Substitutions in a nanobody modelled against a RelE/StbE family toxin

The target was a bacterial type II toxin-antitoxin system mRNA interferase toxin of the RelE/StbE family; the sequence used may be one domain of it.

Target sequence: MAFLLADSFQASLEKLNGDEQKAAKLAAFELQINPANPGLQCHRLDNIKDKNFWSARASRDIRLIFHRVEGSVMLCYVGHHDPLLRLGLASQDRNPSCNRPGPDR

Starting nanobody sequence: QVQLVESGGGLVQAGGSLRLSCAVSGRTAEVLAMGWFRQAPGKEREFVATINTLSDSTLYADSVKGRFTISRDTAKNMVFLQMNSLKIEDTALYYCAVRTILTYSTPRDPSGYDYWGQGTQVTVSS

Predicted complex (target, then binder):
């Protein structure tokens, strides 16, 4: 299972405060260890043309957005759970950073 | 800065048991995962087990599943490796490691762990 961090994920992570960043990192790590953990509340995103986008819960207010295909998970975005998270996804749809391949990038 | 000190290694007969301990000190609030790796002479450092510090979810190398158990004591900032049914091929220098950063590396990859102990020797004899 390849695990990838998009530039957009890193940029959005850096905007969070220290406690929020820790929660996001712990959830990202859990996604690699036990993605079935009910606390992650993983679900496919509606309203996205690409059906491989998923959301996971990092805390009450923080969500991870990831792209999942066979053999690969890419963390795309992290942010507060509100209408602004949807705006962040729209920006990522117009910004190809989330879809960049591999750690070479 | 995080500091790690392993203990509990030694000489043990095949089929025996040992319990390794690792005391973790310093800025422990940033620790995301605690794990154990091992290195036999002439070999690459290999993954043994890791535990997520929030969920206590665990991951094991296939070679140790069912024989080794990773656990931790949150109040004392300690991580443990209970090793049962030891085999000669378990002989190695065992390292405690922690991860405080998120990288591309999988939980099994030593390059994702940014702080390491000095190691404790485990020698399994026939």
């Amino acid at each position: 299972m390849a695990f990838l961090l998009a530039d957009s994920f890193q940029a959005s992570l850096e905007k969070l405060n220290g406690d929020e960043q820790k929660a996001a990192k712990l959830a990202a790590f859990e996604l690699q260890i036990n993605p079935a953990n009910p606390g992650l509340q993983c679900h496919r995103l509606d309203n996205i043309k690409d059906k491989n986008f998923w959301s996971a819960r990092a805390s009450r207010d923080i969500r991870l957005i990831f792209h999942r295909v066979e053999g690969s998970v890419m963390l795309c975005y992290v942010g507060h759970h509100d209408p602004l998270l949807r705006l962040g996804l729209a920006s990522q749809d117009r910004n190809p950073s989330c879809n960049r391949p591999g750690p070479d990038r | 800065q995080v500091q790690l000190v392993e203990s509990g290694g030694g000489l043990v007969q095949a089929g025996g048991s040992l319990r390794l301990s690792c005391a973790v000190s310093g800025r422990t609030a940033e620790v995301l995962a605690m794990g154990w790796f091992r290195q036999a002479p002439g070999k690459e450092r290999e993954f043994v087990a890791t535990i997520n510090t929030l969920s206590d979810s665990t991951l094991y190398a296939d070679s140790v599943k069912g024989r080794f158990t990773i656990s931790r004591d949150t109040a004392k900032n300690m991580v443990f490796l209970q090793m049962n049914s030891l085999k000669i091929e378990d002989t190695a220098l065992y390292y405690c490691a922690v991860r405080t950063i998120l990288t591309y590396s999988t939980p099994r990859d030593p390059s994702g762990y940014d702080y390491w102990g000095q190691g404790t020797q485990v020698t399994v004899s026939s």

Both the structures and the effects on binding described here were computed, the latter judged from how well each modelled interface scored, and nothing was measured. Residues are numbered sequentially along each chain as shown, not by an antibody numbering scheme.

The first trial made the substitution N52K in CDR2 of the nanobody. In the starting design, the side chain of N52 hydrogen-bonded to the backbone of the target's L26 and to the target's E30, and it lay against the target's F29. The substitution was predicted to be severely damaging, and the starting design remained the current lead. The model did not place K52 reliably, so its contacts could not be read. Lysine's positive charge might have been expected to attract E30, so its greater length is the likelier problem.

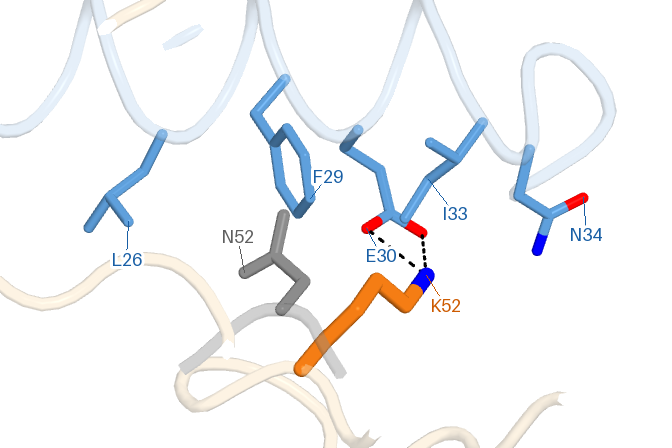
Close-up of N52K, with the old side chain in gray, the new one in orange and the target's L26, F29, E30, I33 and N34 in blue. The close-ups each come from a single predicted structure, whose polar contacts are dashed; the description keeps to bonds found in a majority of the models.

The second trial returned to the same asparagine and made N52T, a change to a side chain of similar size that carries a hydroxyl and a methyl group. N52 still had the contacts described above. This substitution was expected to help, and the design carrying T52 became the current lead. T52 kept a hydrogen bond to the target's E30 and packed against F29, E30 and I33, while the bond to the backbone of L26 was gone. Nearby, L54 now packed on E30, S55 hydrogen-bonded to the target's N37, and S57 to its N34. Threonine probably suited the site because it is both small and partly hydrophobic, and so could serve the glutamate and the neighboring nonpolar residues together.

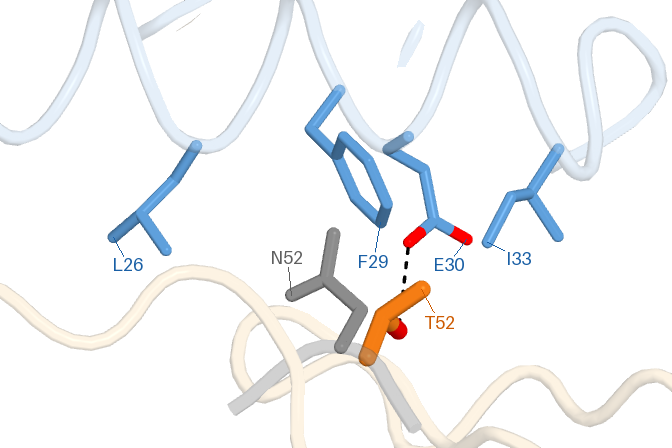
Close-up of N52T beside the target's L26, F29, E30 and I33.

Trial 3 combined V31P in CDR1 with L54V in CDR2. V31 made only slight contact with the target's L26, whereas L54 packed on both L26 and E30. Together the two substitutions were predicted to be severely damaging, and the current lead was kept. Neither new residue had a dependable modelled position. Proline restricts the backbone and valine is shorter than leucine, so either change could have contributed, and the trial could not separate them.

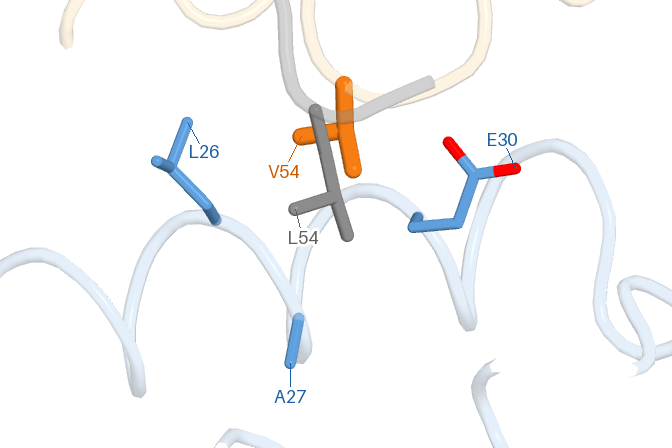
Close-up of L54V with the target's L26, A27 and E30.

Trial 4 paired T52Y in CDR2 with P107N in CDR3. T52 had the contacts gained in the second trial, and P107 packed against the target's F29, Q32 and I33. Predicted affinity decreased sharply, and the current lead stood. No reliable arrangement was modelled for either new side chain. Tyrosine is much bulkier than threonine, and asparagine is more polar than proline, but the pairing left open which change was responsible.

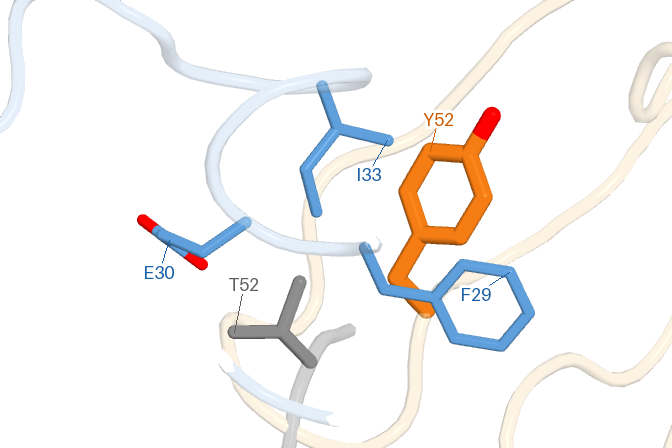
Close-up of T52Y with the target's F29, E30 and I33.

Trial 5 made S57M, also in CDR2. S57 hydrogen-bonded to the target's E30 and N34 and packed on N34. The substitution was predicted to be tolerated, with affinity essentially unchanged, and the current lead was not replaced. M57 packed on the target's I33 and N34 but could no longer form the serine's hydrogen bonds. T52 also lost its hydrogen bond to and packing on E30, and S55 its bond to N37. The added hydrophobic contact may have roughly offset the lost polar ones.

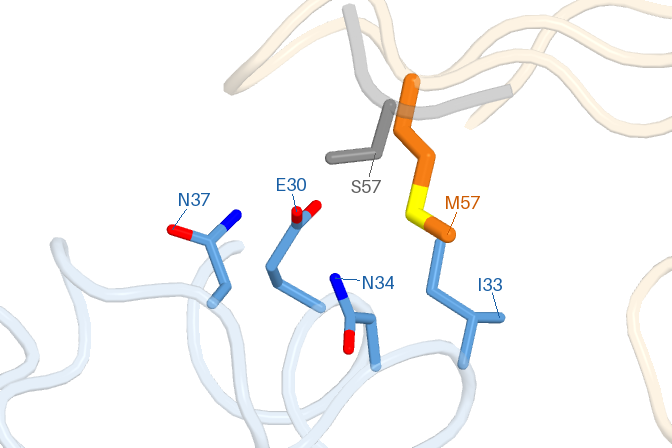
Close-up of S57M with the target's E30, I33, N34 and N37.

Trial 6 made Y104G in CDR3, removing a large aromatic side chain. In the current lead, Y104 packed against G102 and P103, near the end of the target chain, and its side chain hydrogen-bonded to their backbone. Predicted affinity increased, and the design with G104 was carried forward as the current lead. G104 itself made only light contact with the target's F3, L5 and Q32. The contacts therefore do not explain the gain; one possibility is that glycine, being small and flexible, let the loop settle more favorably.

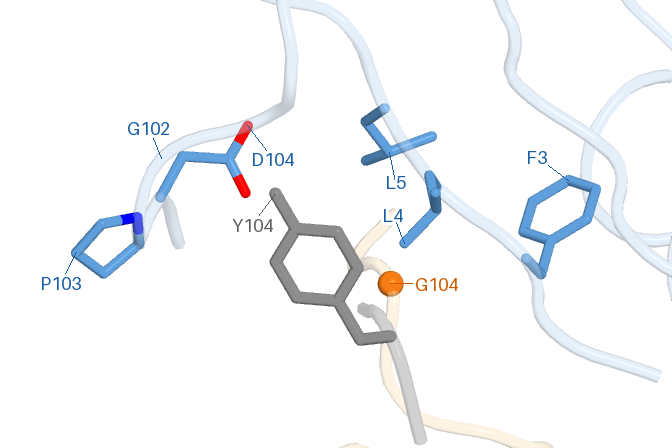
Close-up of Y104G with the target's F3, L4, L5, G102, P103 and D104.

Trial 7 made T52E. In the current lead, T52 still packed on the target's F29, E30 and I33 and hydrogen-bonded to E30. The substitution was expected to hurt binding badly, and T52 was retained. The model offered no trustworthy position for E52. Placing a second negative charge close to the target's E30 would probably cause repulsion.

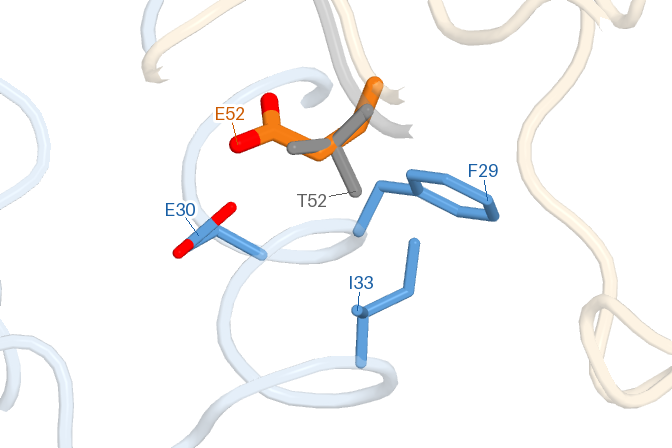
Close-up of T52E with the target's F29, E30 and I33.

Trial 8 made I101A in CDR3, shortening a hydrophobic side chain that had no lasting contact with the target. The change was predicted to be tolerated, with no real difference in affinity, and the current lead was kept. A101 made no lasting contact either, which probably accounts for the neutral result.

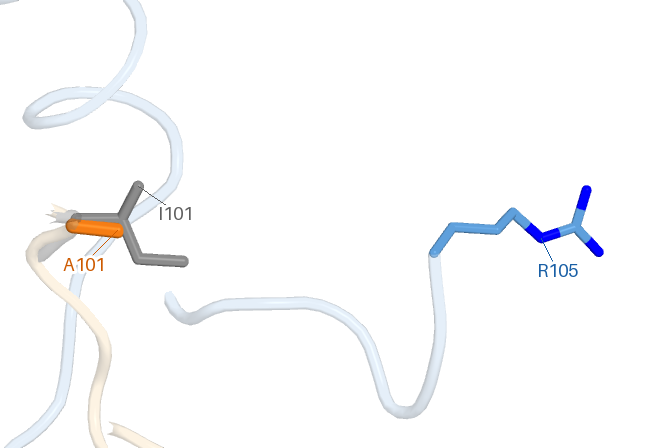
Close-up of I101A with the target's R105.

Trial 9 made L54W in CDR2, replacing a leucine that packed on the target's L26 and E30 with a much larger aromatic residue. The substitution was predicted to be damaging, though less severely than the changes that left no readable interface, and L54 stayed in the current lead. W54 kept both of the leucine's contacts and added the target's G39 and L40. The contact list thus does not account for the loss, although the bulk of tryptophan may have cost more in fit than it gained in contact.

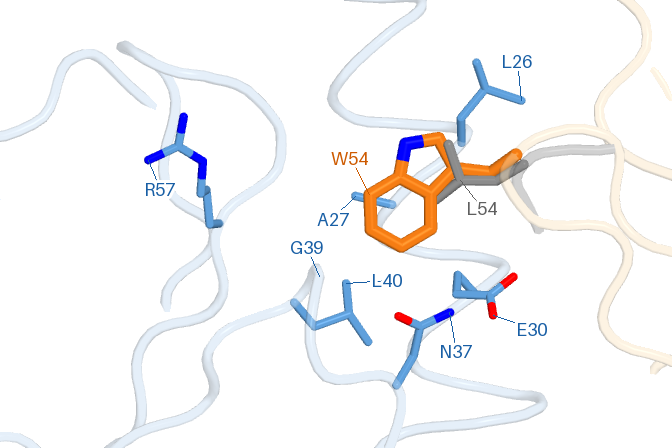
Close-up of L54W with the target's L26, A27, E30, N37, G39, L40 and R57.

Trial 10 joined T50D in CDR2 to T103S in CDR3. T50 only grazed the target's I33, while T103 packed on the target's R105. Predicted affinity decreased, and the current lead was unchanged. D50 had no lasting contact with the target, and S103 touched F3, L5 and Q32 only lightly. L32 gained packing on the target's F29, but P107 lost its packing on F29 and Q32. An acidic residue near the nonpolar I33 may have been unfavorable, but the two substitutions were not tested apart.

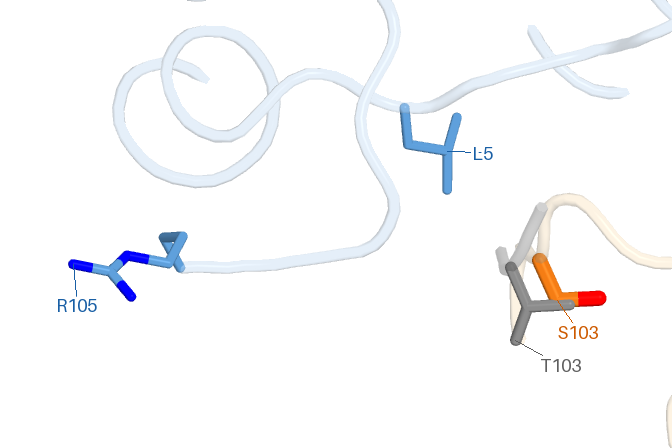
Close-up of T103S with the target's L5 and R105.

Trial 11 made L54D, putting a short acidic side chain where leucine packed on the target's L26 and E30. It was expected to hurt binding badly, and the current lead was retained. D54 packed on L26 alone. Nearby, T52 lost its packing on the target's I33, S55 its hydrogen bond to N37, and S57 its bond to N34. Aspartate is poorly suited to packing on a leucine, and its charge would probably be repelled by E30.

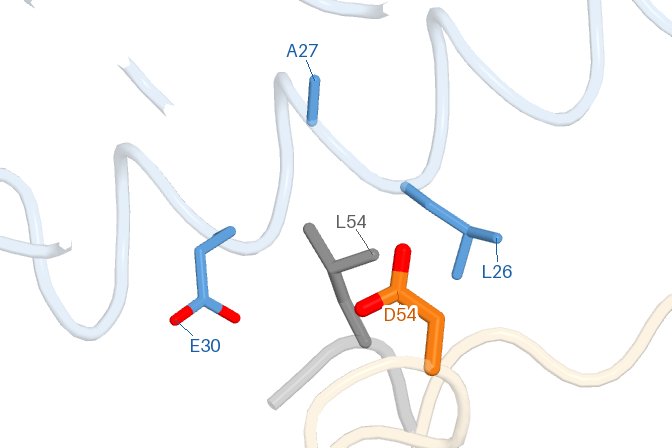
Close-up of L54D with the target's L26, A27 and E30.

Trial 12 returned to position 101 in CDR3 with I101Q, a change from a hydrophobic side chain to a polar one. I101 still had no lasting contact with the target. Predicted affinity was again essentially unchanged, and the current lead was kept. Q101 found no steady partner, consistent with a position that faces little of the target.

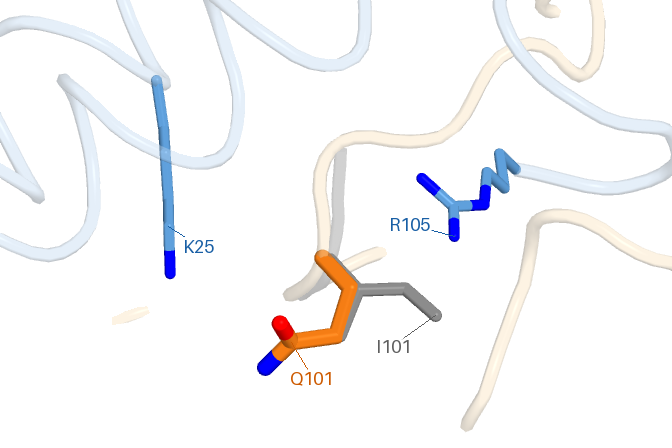
Close-up of I101Q with the target's K25 and R105.

Trial 13 combined S57T in CDR2 with R99Y in CDR3. S57 hydrogen-bonded to the target's E30 and N34 and packed on N34, and R99 packed on the target's F29. The pair was predicted to be advantageous, and the design carrying both became the current lead. T57 kept the hydrogen bond to E30 and the packing on N34, while Y99 still packed on F29. L32 now also reached F29, and the backbone of G104 hydrogen-bonded to the target's Q32. Against this, T52 lost its packing on I33, S55 its bond to E30, and P107 its contact with Q32. An aromatic residue is a natural partner for F29, but the gain cannot be assigned to either substitution alone.

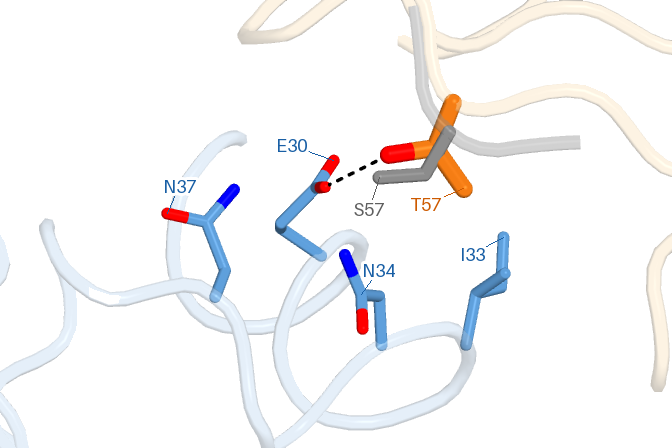
Close-up of S57T with the target's E30, I33, N34 and N37.

Trial 14 combined V31I in CDR1 with T52R in CDR2. V31 brushed the target's L26, and T52 now packed on F29 and hydrogen-bonded to E30. Together the substitutions were predicted to be severely damaging, and the current lead was kept. Neither residue could be placed with confidence. Arginine is much longer than threonine and may not have fitted, as with lysine at the same position, but the contribution of V31I was not isolated.

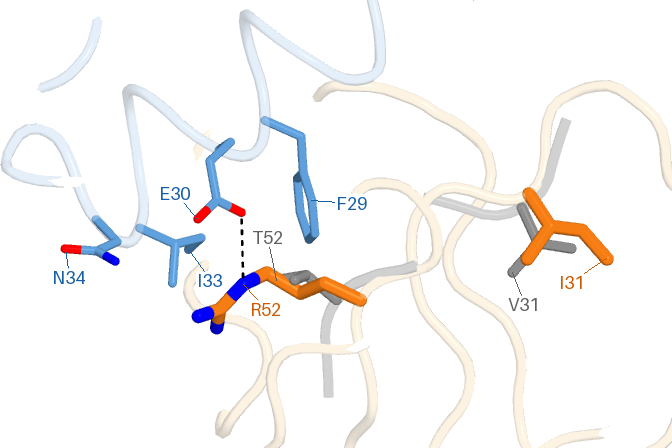
Close-up of T52R and V31I with the target's F29, E30, I33 and N34.

Trial 15 tested T52Y without a partner substitution. T52 had the same contacts with the target's F29 and E30 as in the preceding trial. Predicted affinity fell sharply, and threonine was retained. Y52 had no dependable modelled contacts. Tyrosine was therefore predicted to be damaging by itself, most likely because of its size, while the effect of P107N, its earlier companion, remained unknown.

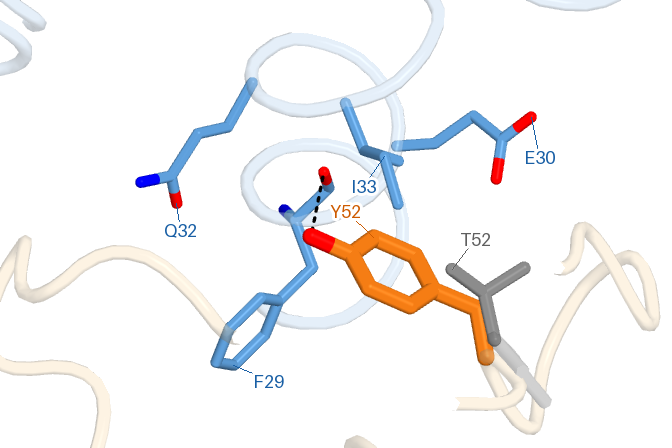
Close-up of T52Y with the target's F29, E30, Q32 and I33.

Trial 16 made A29L in CDR1, enlarging a residue that touched the target's K22 only lightly. The substitution was predicted to be tolerated, with no meaningful change in affinity, and the current lead was not replaced. L29 made no lasting contact with the target. The binder's own E30, next to it, packed on the target's K22 and formed a salt bridge with its K25, and T52 regained packing on I33. Why these additions brought no predicted benefit is not clear from the contacts.

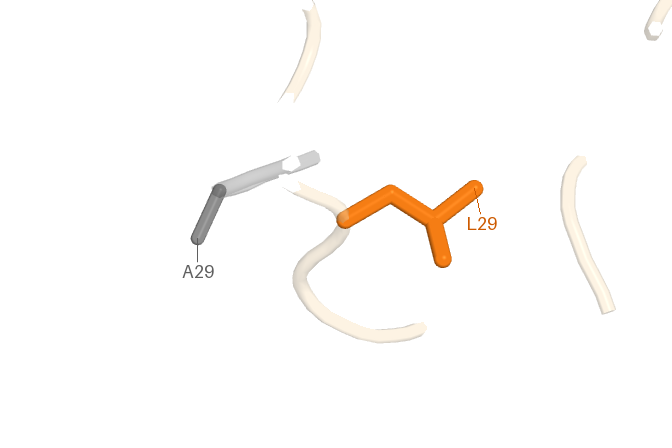
Close-up of A29L, with the old binder laid onto the new pose and no target residue close enough to be drawn.

Trial 17 made L102M in CDR3. L102 packed on the target's L5, F9, K25, A28 and F29. Predicted affinity decreased, and leucine was kept in the current lead. M102 packed on F3, L5, A28 and F29, gaining F3 but losing F9 and K25. Both side chains are hydrophobic, so the difference probably lies in shape, with the longer, more flexible methionine filling the site less well.

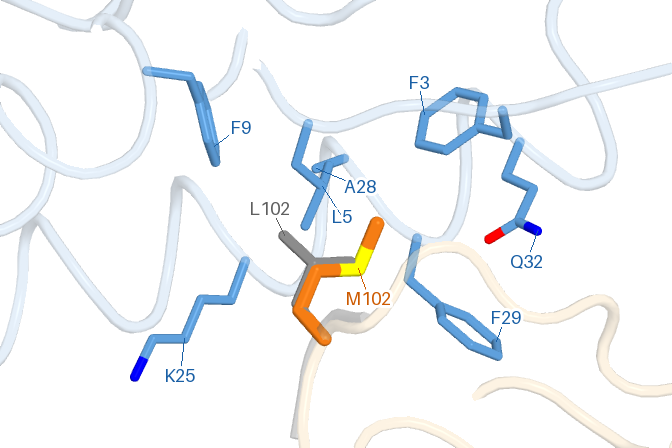
Close-up of L102M with the target's F3, L5, F9, K25, A28, F29 and Q32.

Trial 18 made Y99D in CDR3, exchanging the tyrosine that packed on the target's F29 for a small acidic residue. The change was expected to hurt binding badly, and Y99 was retained. D99 barely met F29, and the backbone of G104 lost its hydrogen bond to Q32. S55 gained a bond to the target's E30 and P107 renewed its packing on Q32, but these did not compensate. A short, charged side chain is probably a poor cover for a phenylalanine.

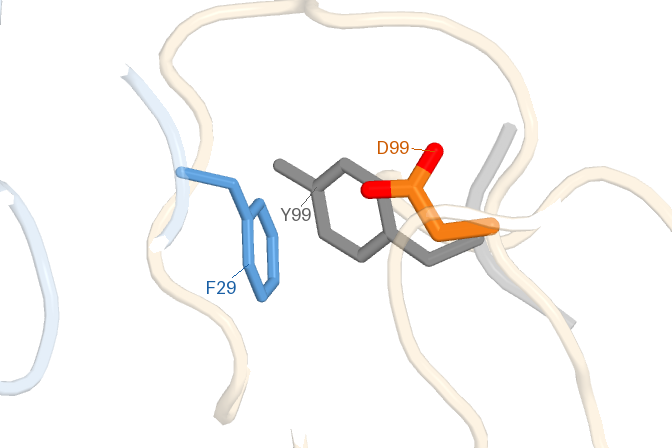
Close-up of Y99D with the target's F29.

The best design overall was the lead established in trial 13, which carried N52T/S57T/R99Y/Y104G. Its predicted affinity was far better than that of the starting design, and its interface was modelled with confidence.

Final nanobody sequence: QVQLVESGGGLVQAGGSLRLSCAVSGRTAEVLAMGWFRQAPGKEREFVATITTLSDTTLYADSVKGRFTISRDTAKNMVFLQMNSLKIEDTALYYCAVYTILTGSTPRDPSGYDYWGQGTQVTVSS

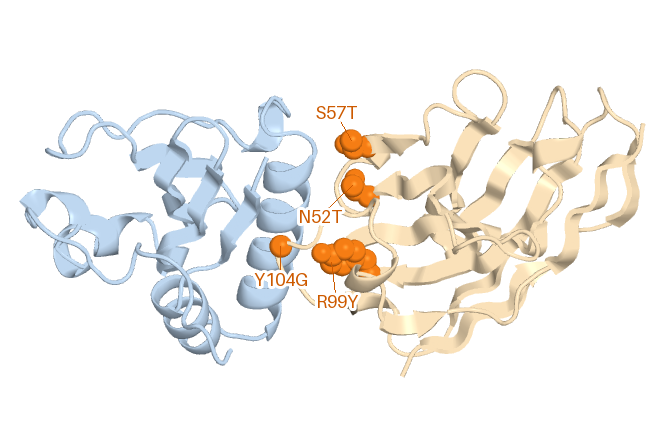
The whole final complex, with the target in pale blue, the binder in pale orange and the side chains that differ from the starting design shown as orange spheres.

Taken together, the predictions favor a binder that covers the nonpolar face of the target's helix around L26, A28, F29 and I33 while offering hydroxyl groups to the polar residues beside it. Position 52 was the most restrictive. A small threonine beside F29 and E30 was favored over asparagine, whereas lysine, glutamate and tyrosine were each predicted to be severely damaging, as was arginine when paired with V31I. Large or charged residues are best avoided there.

Position 54 favored leucine against L26 and E30. Tryptophan and, more strongly, aspartate were predicted to hurt, and valine failed only in company with V31P. At position 57, a hydroxyl that can reach E30 appears suitable, but methionine was tolerated and threonine was tested only together with R99Y, so the preference is tentative.

In CDR3, position 102 favored leucine, which packed among L5, F9, K25, A28 and F29, over methionine. Position 99 called for a side chain that can cover F29: tyrosine was strongly favored over aspartate, though its advantage over arginine was never isolated. Glycine was favored over tyrosine at position 104, where bulk appears unnecessary. L32, A33 and P107 also packed on F29 in the final model, and S55 hydrogen-bonded to N37; these are reasonable to preserve, although no trial tested any of them alone. Positions 29 and 101 tolerated the changes tried, and so offer more freedom but little predicted gain.